A glutamate on one of the target's helices is the most distinctive residue of this site, its negative charge met by arginines from the starting binder. The target is a type II toxin-antitoxin system RelE/ParE family toxin from Maribellus, possibly a single domain of it, and the binder is a nanobody. All structures and binding effects described here are computed estimates that only experiment could confirm.

Target sequence: MKLYVLKIHPFAESELMDARKWYNFQKENLGDEFIREVEAKLKQIISNPHRFRKIRSDVRVAVLKRFPFSVVFSIAESHVEIYSFFHHSRNPKIWKRRTK

Starting nanobody: QVQLQESGGGLVQAGGSLRLSCAVSGSTSNILRMDWYRQAPGKQRELVASLFLSYVESYADSVKGRFTITRDNAKNTVYLQMNSLKPEDTAVYYCHARRGGGGGSGGGEDYWGQGTQVTVSS

This is the structural model for those sequences.
Amino acid sequence: MKLYVLKIHPFAESELMDARKWYNFQKENLGDEFIREVEAKLKQIISNPHRFRKIRSDVRVAVLKRFPFSVVFSIAESHVEIYSFFHHSRNPKIWKRRTK
Amino acid sequence: QVQLQESGGGLVQAGGSLRLSCAVSGSTSNILRMDWYRQAPGKQRELVASLFLSYVESYADSVKGRFTITRDNAKNTVYLQMNSLKPEDTAVYYCHARRGGGGGSGGGEDYWGQGTQVTVSS
């Protein structure tokens, strides 16, 4: 089984940290629950990234179960590039500028 | 500031095992990723293993099934367990940490240890 290395766009890193902080402010430990679901989704992505649907020619999306977020990514030969941990109410232009 | 200190390198025979440690100190909040890189003489530094957040591991193809990255949060230490070592694993091994920039800035920081030598003899 091929496992991919993750490469994460710096703005996606910020989105993740900001979301964790926001959810923890809303309810104790909720941000940690969010992070756990992100981790589970990332494991699915790096073990089988082609199973997730394309929304553009080389950009795919993996939807979280409990939170209104998606992981927006692309597949390269040796790595998966994460463009965004995208909140569904935001403008998609936020991550489109990060794609090539 | 984040400081990283590797230990556990040494000389080992082919087929043997070593465990590298990376002690993490300083301002450790918002560390998103811990990695191990290696650099053999005359070669470029290459990624060996990565641990994103707490549980998302990935490995270079050359080490899959032989190396394992783990973290002990109570000790602020990241480990690289290296089994079934081969002479081609000989290199200086470096610990790396990526700290995220909050507030939409995208301005994360990278920190490197000084490295620990691993030598695998035949």
């Amino acid at each position: 089984m091929k496992l991919y290395v993750l490469k994460i766009h710096p703005f996606a890193e910020s989105e993740l940290m900001d979301a964790r902080k926001w959810y923890n402010f809303q309810k104790e430990n909720l941000g940690d629950e969010f992070i756990r679901e992100v981790e589970a989704k990332l494991k699915q992505i790096i073990s089988n990234p082609h199973r997730f649907r394309k929304i553009r020619s080389d950009v795919r999306v993996a939807v979280l179960k409990r939170f209104p977020f998606s992981v927006v990514f692309s597949i390269a030969e040796s790595h998966v590039e994460i463009y965004s941990f995208f909140h569904h109410s935001r403008n998609p232009k936020i991550w489109k500028r990060r794609t090539k | 500031q984040v400081q990283l200190q590797e230990s556990g390198g040494g000389l080992v025979q082919a087929g043997g095992s070593l465990r590298l440690s990376c002690a993490v100190s300083g301002s450790t909040s918002n560390i998103l990723r811990m990695d191990w890189y290696r650099q053999a003489p005359g070669k470029q530094r290459e990624l060996v293993a990565s641990l994103f957040l707490s549980y998302v591991e990935s490995y270079a193809d050359s080490v899959k099934g032989r190396f394992t990255i783990t973290r002990d949060n109570a000790k602020n230490t990241v480990y690289l367990q290296m089994n079934s070592l081969k002479p081609e694993d000989t290199a200086v091994y470096y610990c790396h940490a990526r700290r995220g920039g909050g507030g939409g800035s995208g301005g994360g920081e990278d920190y490197w240890g000084q490295g620990t030598q691993v030598t695998v003899s035949s």

Numbering runs sequentially along each chain, not by an antibody scheme. In the starting model, the target's glutamate, E13, pairs with binder R33 in CDR1 and R98 in CDR3. The glycine-rich CDR3 backbone hydrogen-bonds to target S14 and D18, while CDR2 lies against the target's hydrophobic L6, I8, L16, I35 and L42 and its charged E39 and K43. Each trial modifies the best design so far and is compared with it.

## Trial 1

L53→F + G103→L is predicted to be strongly deleterious. Binder L53, in CDR2, originally rests against target L16, I35 and E39, and the backbone of G103, in CDR3, hydrogen-bonds to target D18. The variant yields no reliable binding pose. Either added bulk could be responsible, and the starting design is retained.

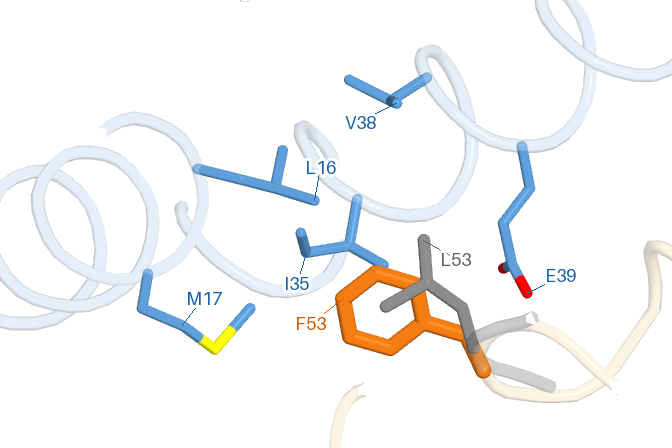
L53→F near target L16, I35 and E39, with the old side chain in gray, the new one in orange and target residues in blue. Only one of the repeated predictions is pictured each time, with dashes for its possible hydrogen bonds; only those that persist from model to model count as bonds in the text.

## Trial 2

The CDR3 pair G100→A + E109→R is predicted to be beneficial. G100 only grazes target E13, whereas alanine packs against it. Position 109 has no persistent target contact with either charge, and binder S58 loses target V5. The new methyl group may fill a small gap, although the charge reversal could also contribute. Both substitutions are carried forward.

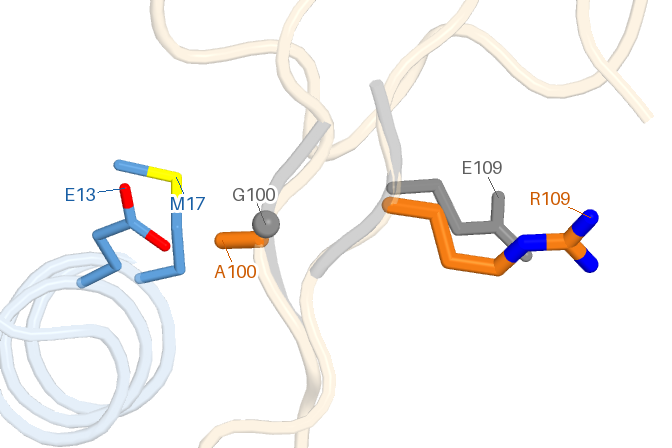
G100→A + E109→R, shown with target E13 and M17.

## Trial 3

For V56→Y, in CDR2, the predicted effect is strongly deleterious. Valine sits against target E39, L42 and K43, but the pose shifts and tyrosine meets L16, M17, R20 and I35 instead. Binder F52 loses target L6 and L16, and binder N30 loses M17. The ring probably cannot fit where the compact valine does, so valine stays.

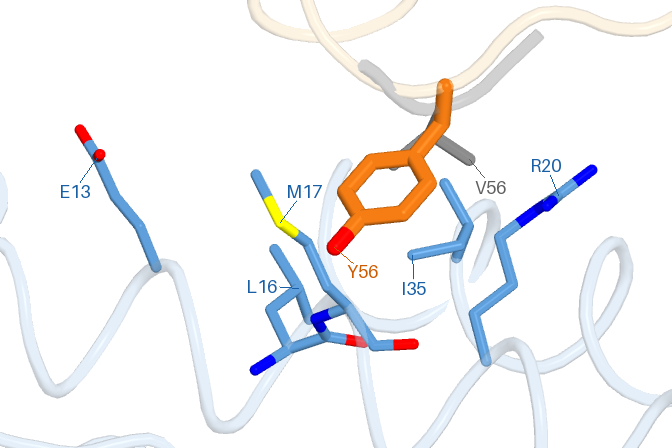
V56→Y near target L16, M17, R20 and I35, with the old binder superimposed on the new pose.

## Trial 4

F52→L, also in CDR2, is predicted to be beneficial and is adopted. Phenylalanine touches target L6, I8, L16 and L42, while leucine keeps only I8, and binder N30 loses target M17. These losses do not explain the gain. Leucine may simply sit more comfortably against this hydrophobic patch than a rigid ring does.

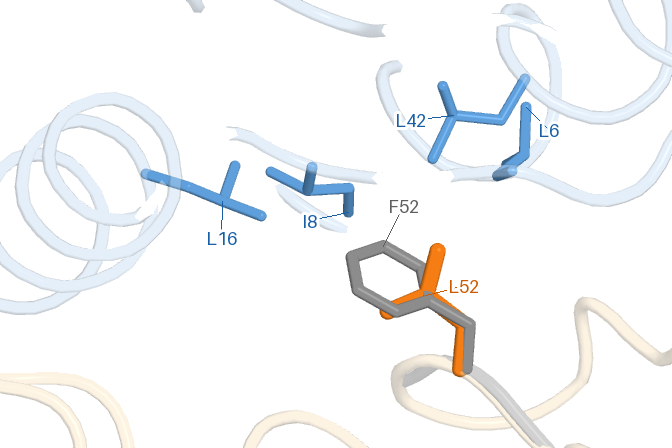
F52→L beside target L6, I8, L16 and L42.

## Trial 5

R98→N, in CDR3, has a strongly deleterious predicted effect. Arginine both packs against target E13 and forms a salt bridge with it. With asparagine, the nanobody takes a different pose in which this residue hydrogen-bonds to target K43. A short, neutral side chain lacks arginine's reach and charge, which suggests that the salt bridge helps position the binder. Arginine is kept.

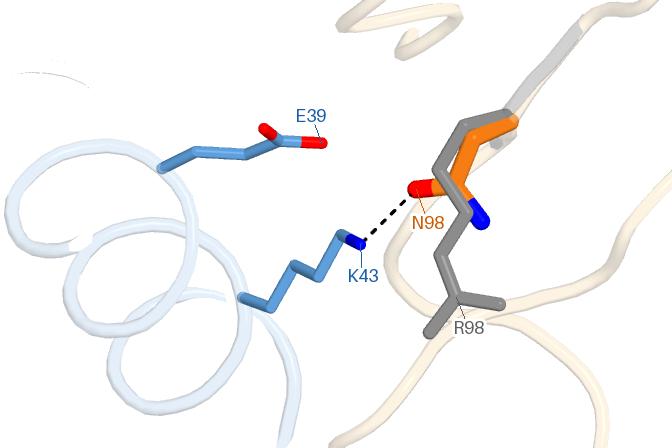
R98→N with target E39 and K43, the old binder overlaid on the new pose.

## Trial 6

The CDR2 substitution Y55→F is predicted to be strongly deleterious. Tyrosine lies against target E39 and K43 and hydrogen-bonds to both through its backbone. In a shifted pose, phenylalanine loses those bonds and packs against target L6, E39, L42 and K43. CDR1 gains contacts with target R20 and a salt bridge to E13, but binder L32 and R98 no longer pack against E13.

Only a hydroxyl has been removed, and the lost bonds belong to the backbone, so the effect seems indirect. A wholly nonpolar ring may be drawn toward the target's leucines, pulling the loop with it. The substitution is discarded.

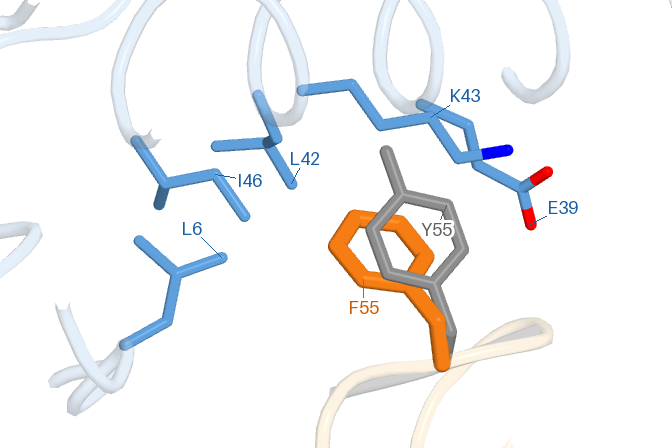
Y55→F among target L6, E39, L42 and K43, with the old binder superimposed on the new pose.

## Trial 7

Together, G101→K + G102→Y are predicted to be strongly deleterious. Lysine preserves the backbone hydrogen bond to target S14, and tyrosine replaces glycine's faint contact with S14 and D18 by packing against target M17, D18 and K21. Nothing in these contacts accounts for the penalty, though CDR3 may need glycine's flexibility here. Both glycines remain.

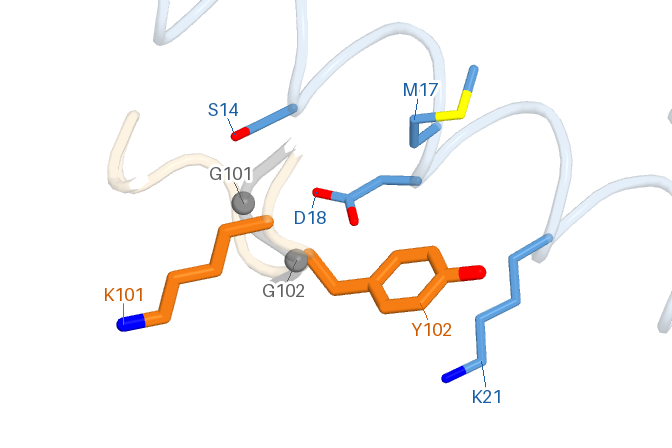
G101→K + G102→Y beside target S14, M17, D18 and K21.

## Trial 8

G107→N, further along CDR3, is predicted to be neutral. Glycine just brushes target S14, and asparagine makes no lasting contact, so this position appears peripheral. Binder L32 loses target M17 at no evident net cost. The best design so far is unchanged.

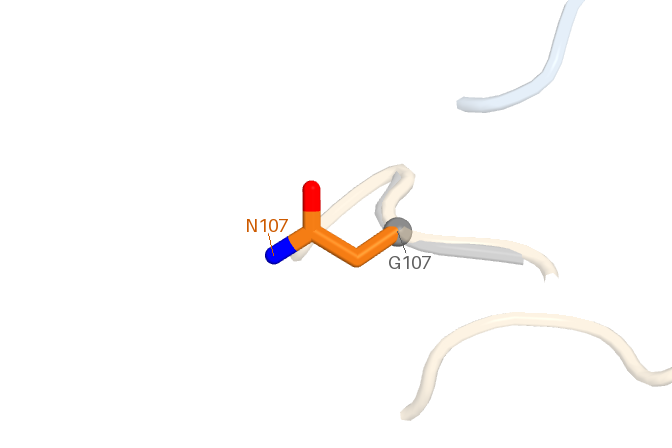
G107→N, with no target residue near enough to be drawn.

## Trial 9

With L52→M + G106→W, the prediction is strongly deleterious. Beforehand, binder L52 touches target I8 and the G106 backbone hydrogen-bonds to target S14. Afterward, the complex cannot be modelled with confidence. Tryptophan could crowd a loop lying close to the helix, but its effect cannot be separated from methionine's. Neither is kept.

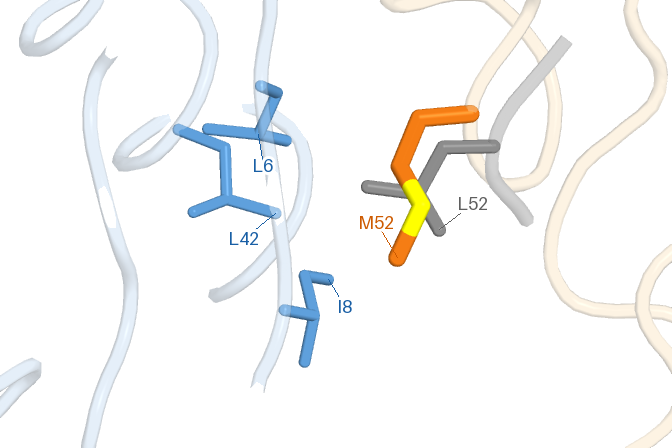
L52→M near target L6, I8 and L42.

## Trial 10

V56→R is predicted to be strongly deleterious. Valine's packing against target E39 and L42 gives way to a glancing contact with I46, and arginine forms no salt bridge to E39. Binder L32, L53 and Y55 also lose contacts with target M17, I35 and E39, respectively. Taken with the tyrosine result, this suggests limited room at position 56, and valine is retained.

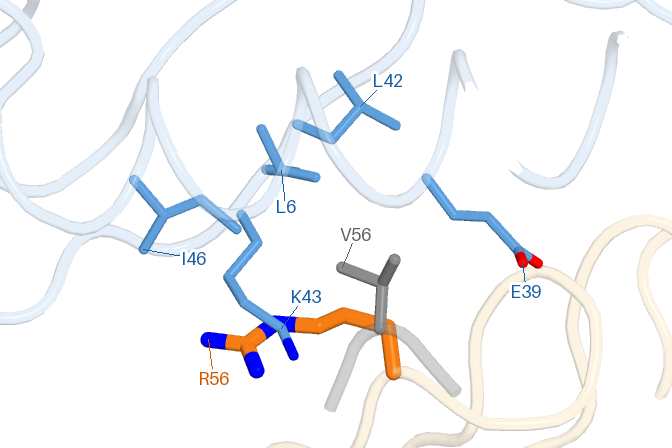
V56→R among target E39, L42, K43 and I46.

## Trial 11

Combining L52→F + Y55→G is predicted to be strongly deleterious. The pose shifts, and phenylalanine meets target L6, E39 and L42 rather than I8. Glycine loses tyrosine's hydrogen bonds and scarcely reaches E39. Binder L53 and S54 gain hydrogen bonds to E39, but L53 stops packing against it and target L16. Restoring the ring reverses an earlier gain, and glycine may loosen CDR2 further. The pair is dropped.

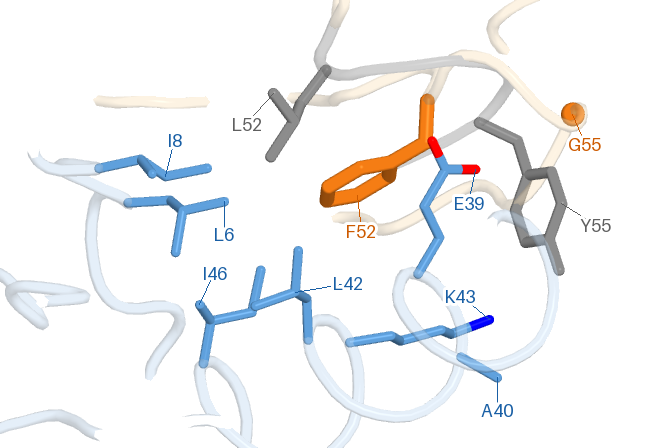
L52→F + Y55→G near target L6, I8, E39, L42 and K43.

## Trial 12

The predicted effect of L53→E + G106→P is strongly deleterious. Glutamate still touches target I35 and E39, but loses L16 and brings its negative charge close to that of E39. Proline packs against target P10 and F11 and, lacking a backbone NH, gives up the hydrogen bond to S14, which binder S105 now supplies. Binder Y55 also loses its bond to E39. Charge repulsion and a stiffened CDR3 are both plausible causes, and neither substitution is adopted.

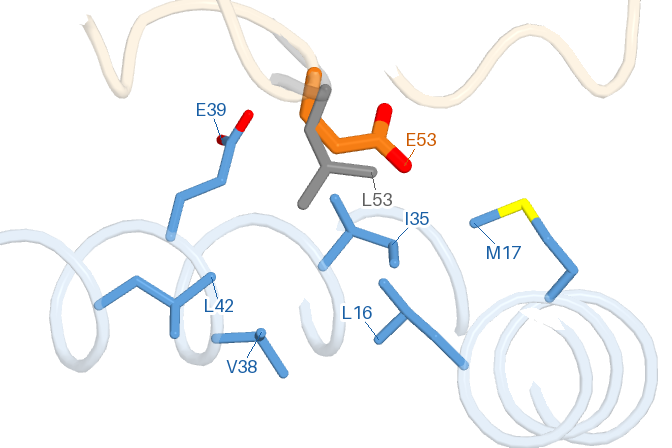
L53→E beside target L16, I35, E39 and L42.

## Trial 13

S54→I + A100→S is predicted to be strongly deleterious. In CDR2, isoleucine keeps the backbone hydrogen bond to target E39, but neighbouring Y55 loses its bond to target K43. In CDR3, alanine touches target E13 and M17, whereas serine keeps only M17, and binder G101 loses its bond to target S14. Each substitution may disturb the backbone next to it, so the blame cannot be assigned. S54 and A100 stay.

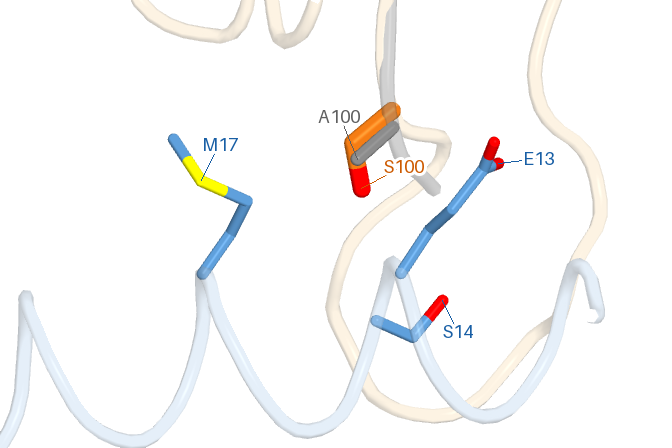
A100→S with target E13, S14 and M17.

## Trial 14

For G103→S, the prediction is neutral. The backbone hydrogen bond to target D18 persists, which probably explains why a small side chain is tolerated but adds nothing. Glycine is retained.

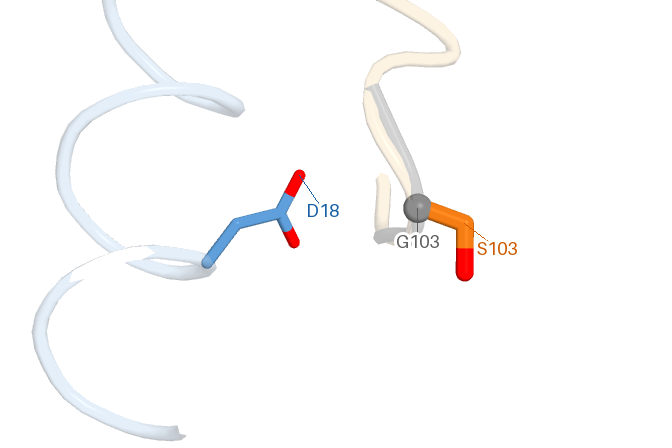
G103→S next to target D18.

## Trial 15

L32→I + Y55→S is predicted to be beneficial. In CDR1, isoleucine keeps leucine's contact with target E13 but not M17. Serine retains the backbone bond to target E39 and replaces tyrosine's packing with side-chain hydrogen bonds to E39 and K43. Binder S54 gains a bond to E39, V56 packs against K43, and R33 forms a salt bridge with E13.

A short hydroxyl side chain seems suited to this charged pair, offering bonds that phenylalanine and glycine cannot, although isoleucine may share the credit. Both substitutions join the best design so far.

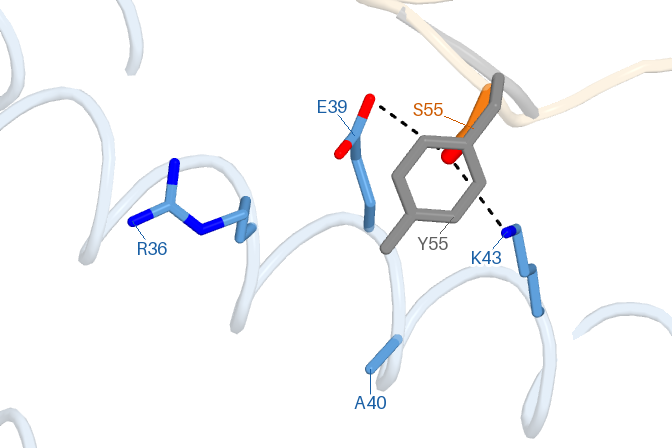
Y55→S near target E39 and K43.

## Trial 16

For L52→A + S105→A, the predicted effect is deleterious. Alanine at 52 loses target I8 and hardly reaches L6, while binder L53 loses target I35 and S55 loses its backbone bond to E39. Position 105, in CDR3, is only marginally in contact before and after. An underfilled hydrophobic patch is the likelier explanation, though unproven, and the pair is discarded.

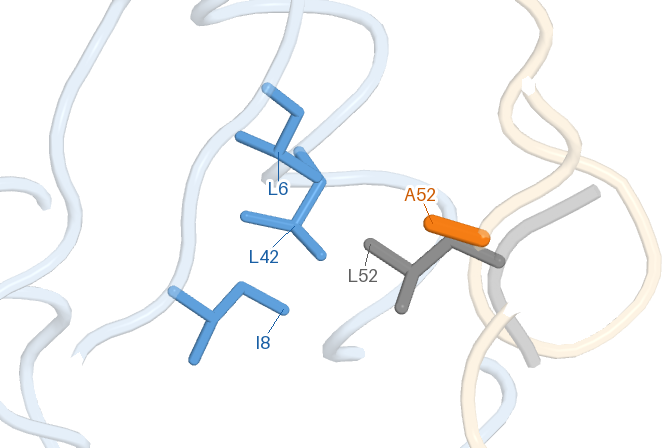
L52→A beside target L6, I8 and L42.

## Trial 17

The CDR2 pair S58→D + Y59→F is predicted to be beneficial. Serine has no stable target contact at this stage, whereas aspartate packs against target V5 and hydrogen-bonds to its backbone. Position 59 engages the target in neither form. Binder R33 trades its E13 salt bridge for packing against target Y4 and a bond to the L6 backbone, and binder D35 hydrogen-bonds to Y4.

Aspartate, a good acceptor for backbone NH groups, may help secure the target's N-terminal segment, although it is not tested alone. Both substitutions are carried forward.

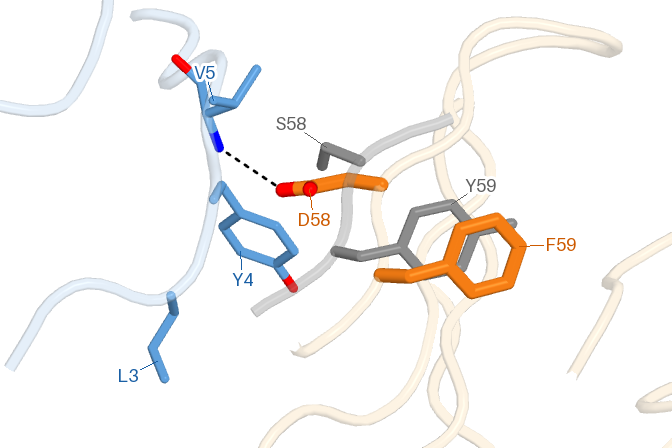
S58→D + Y59→F alongside target L3, Y4 and V5.

## Trial 18

L52→F + F59→Y is predicted to be deleterious. Leucine touches target L6 and I8, while phenylalanine touches I8, L16 and L42. Position 59 still has no lasting contact, yet binder R33 and D35 lose their new interactions with target Y4 and L6. The result agrees with the earlier preference for leucine at 52, though an indirect role for position 59 remains possible. Neither substitution is kept.

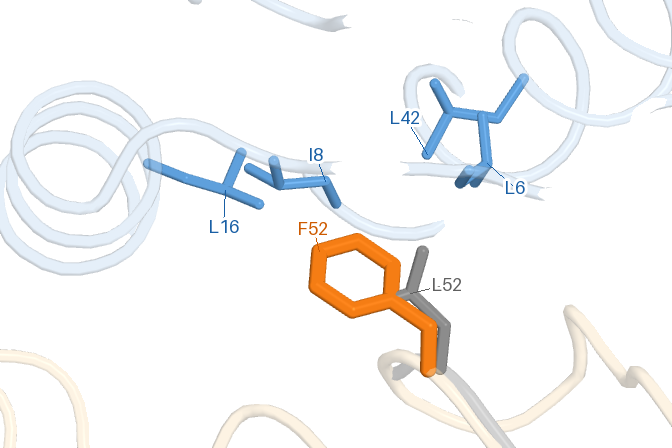
L52→F among target L6, I8, L16 and L42.

## The resulting design

The best design overall comes from trial 17 and carries L32→I + F52→L + Y55→S + S58→D + Y59→F + G100→A + E109→R. Its interface is modelled with confidence, and it is predicted to be a large improvement on the start.

Final nanobody: QVQLQESGGGLVQAGGSLRLSCAVSGSTSNIIRMDWYRQAPGKQRELVASLLLSSVEDFADSVKGRFTITRDNAKNTVYLQMNSLKPEDTAVYYCHARRAGGGGSGGGRDYWGQGTQVTVSS

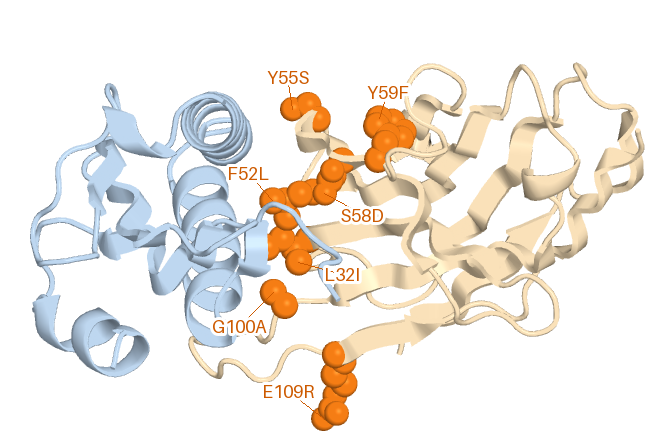
The whole final complex, with the target in pale blue, the binder in pale orange and side chains that differ from the start as orange spheres.

## What the target wants

The predictions favor moderately sized aliphatic side chains in CDR2: leucine at 52 against target L6 and I8, leucine at 53 against L16 and I35, and valine at 56 against L42. Between them, serines at 54 and 55 suit the target's charged E39 and K43. Aspartate at 58 holds the backbone of target V5, while binder R33, D35, Y37, L47 and S50 gather around target Y4.

In CDR3, the predictions favor arginine at 98 to pair with target E13, alanine at 100 against E13 and M17, and small, flexible residues whose backbone can bond to S14 and D18. The preferences at 53, 54, 58 and 100 are less certain because they rest on paired substitutions.

The predictions argue against phenylalanine at 52 or 55, large side chains at 56 and loss of the arginine at 98. More tentatively, they also disfavor a negative charge beside target E39 and bulky or rigid residues in the glycine-rich loop.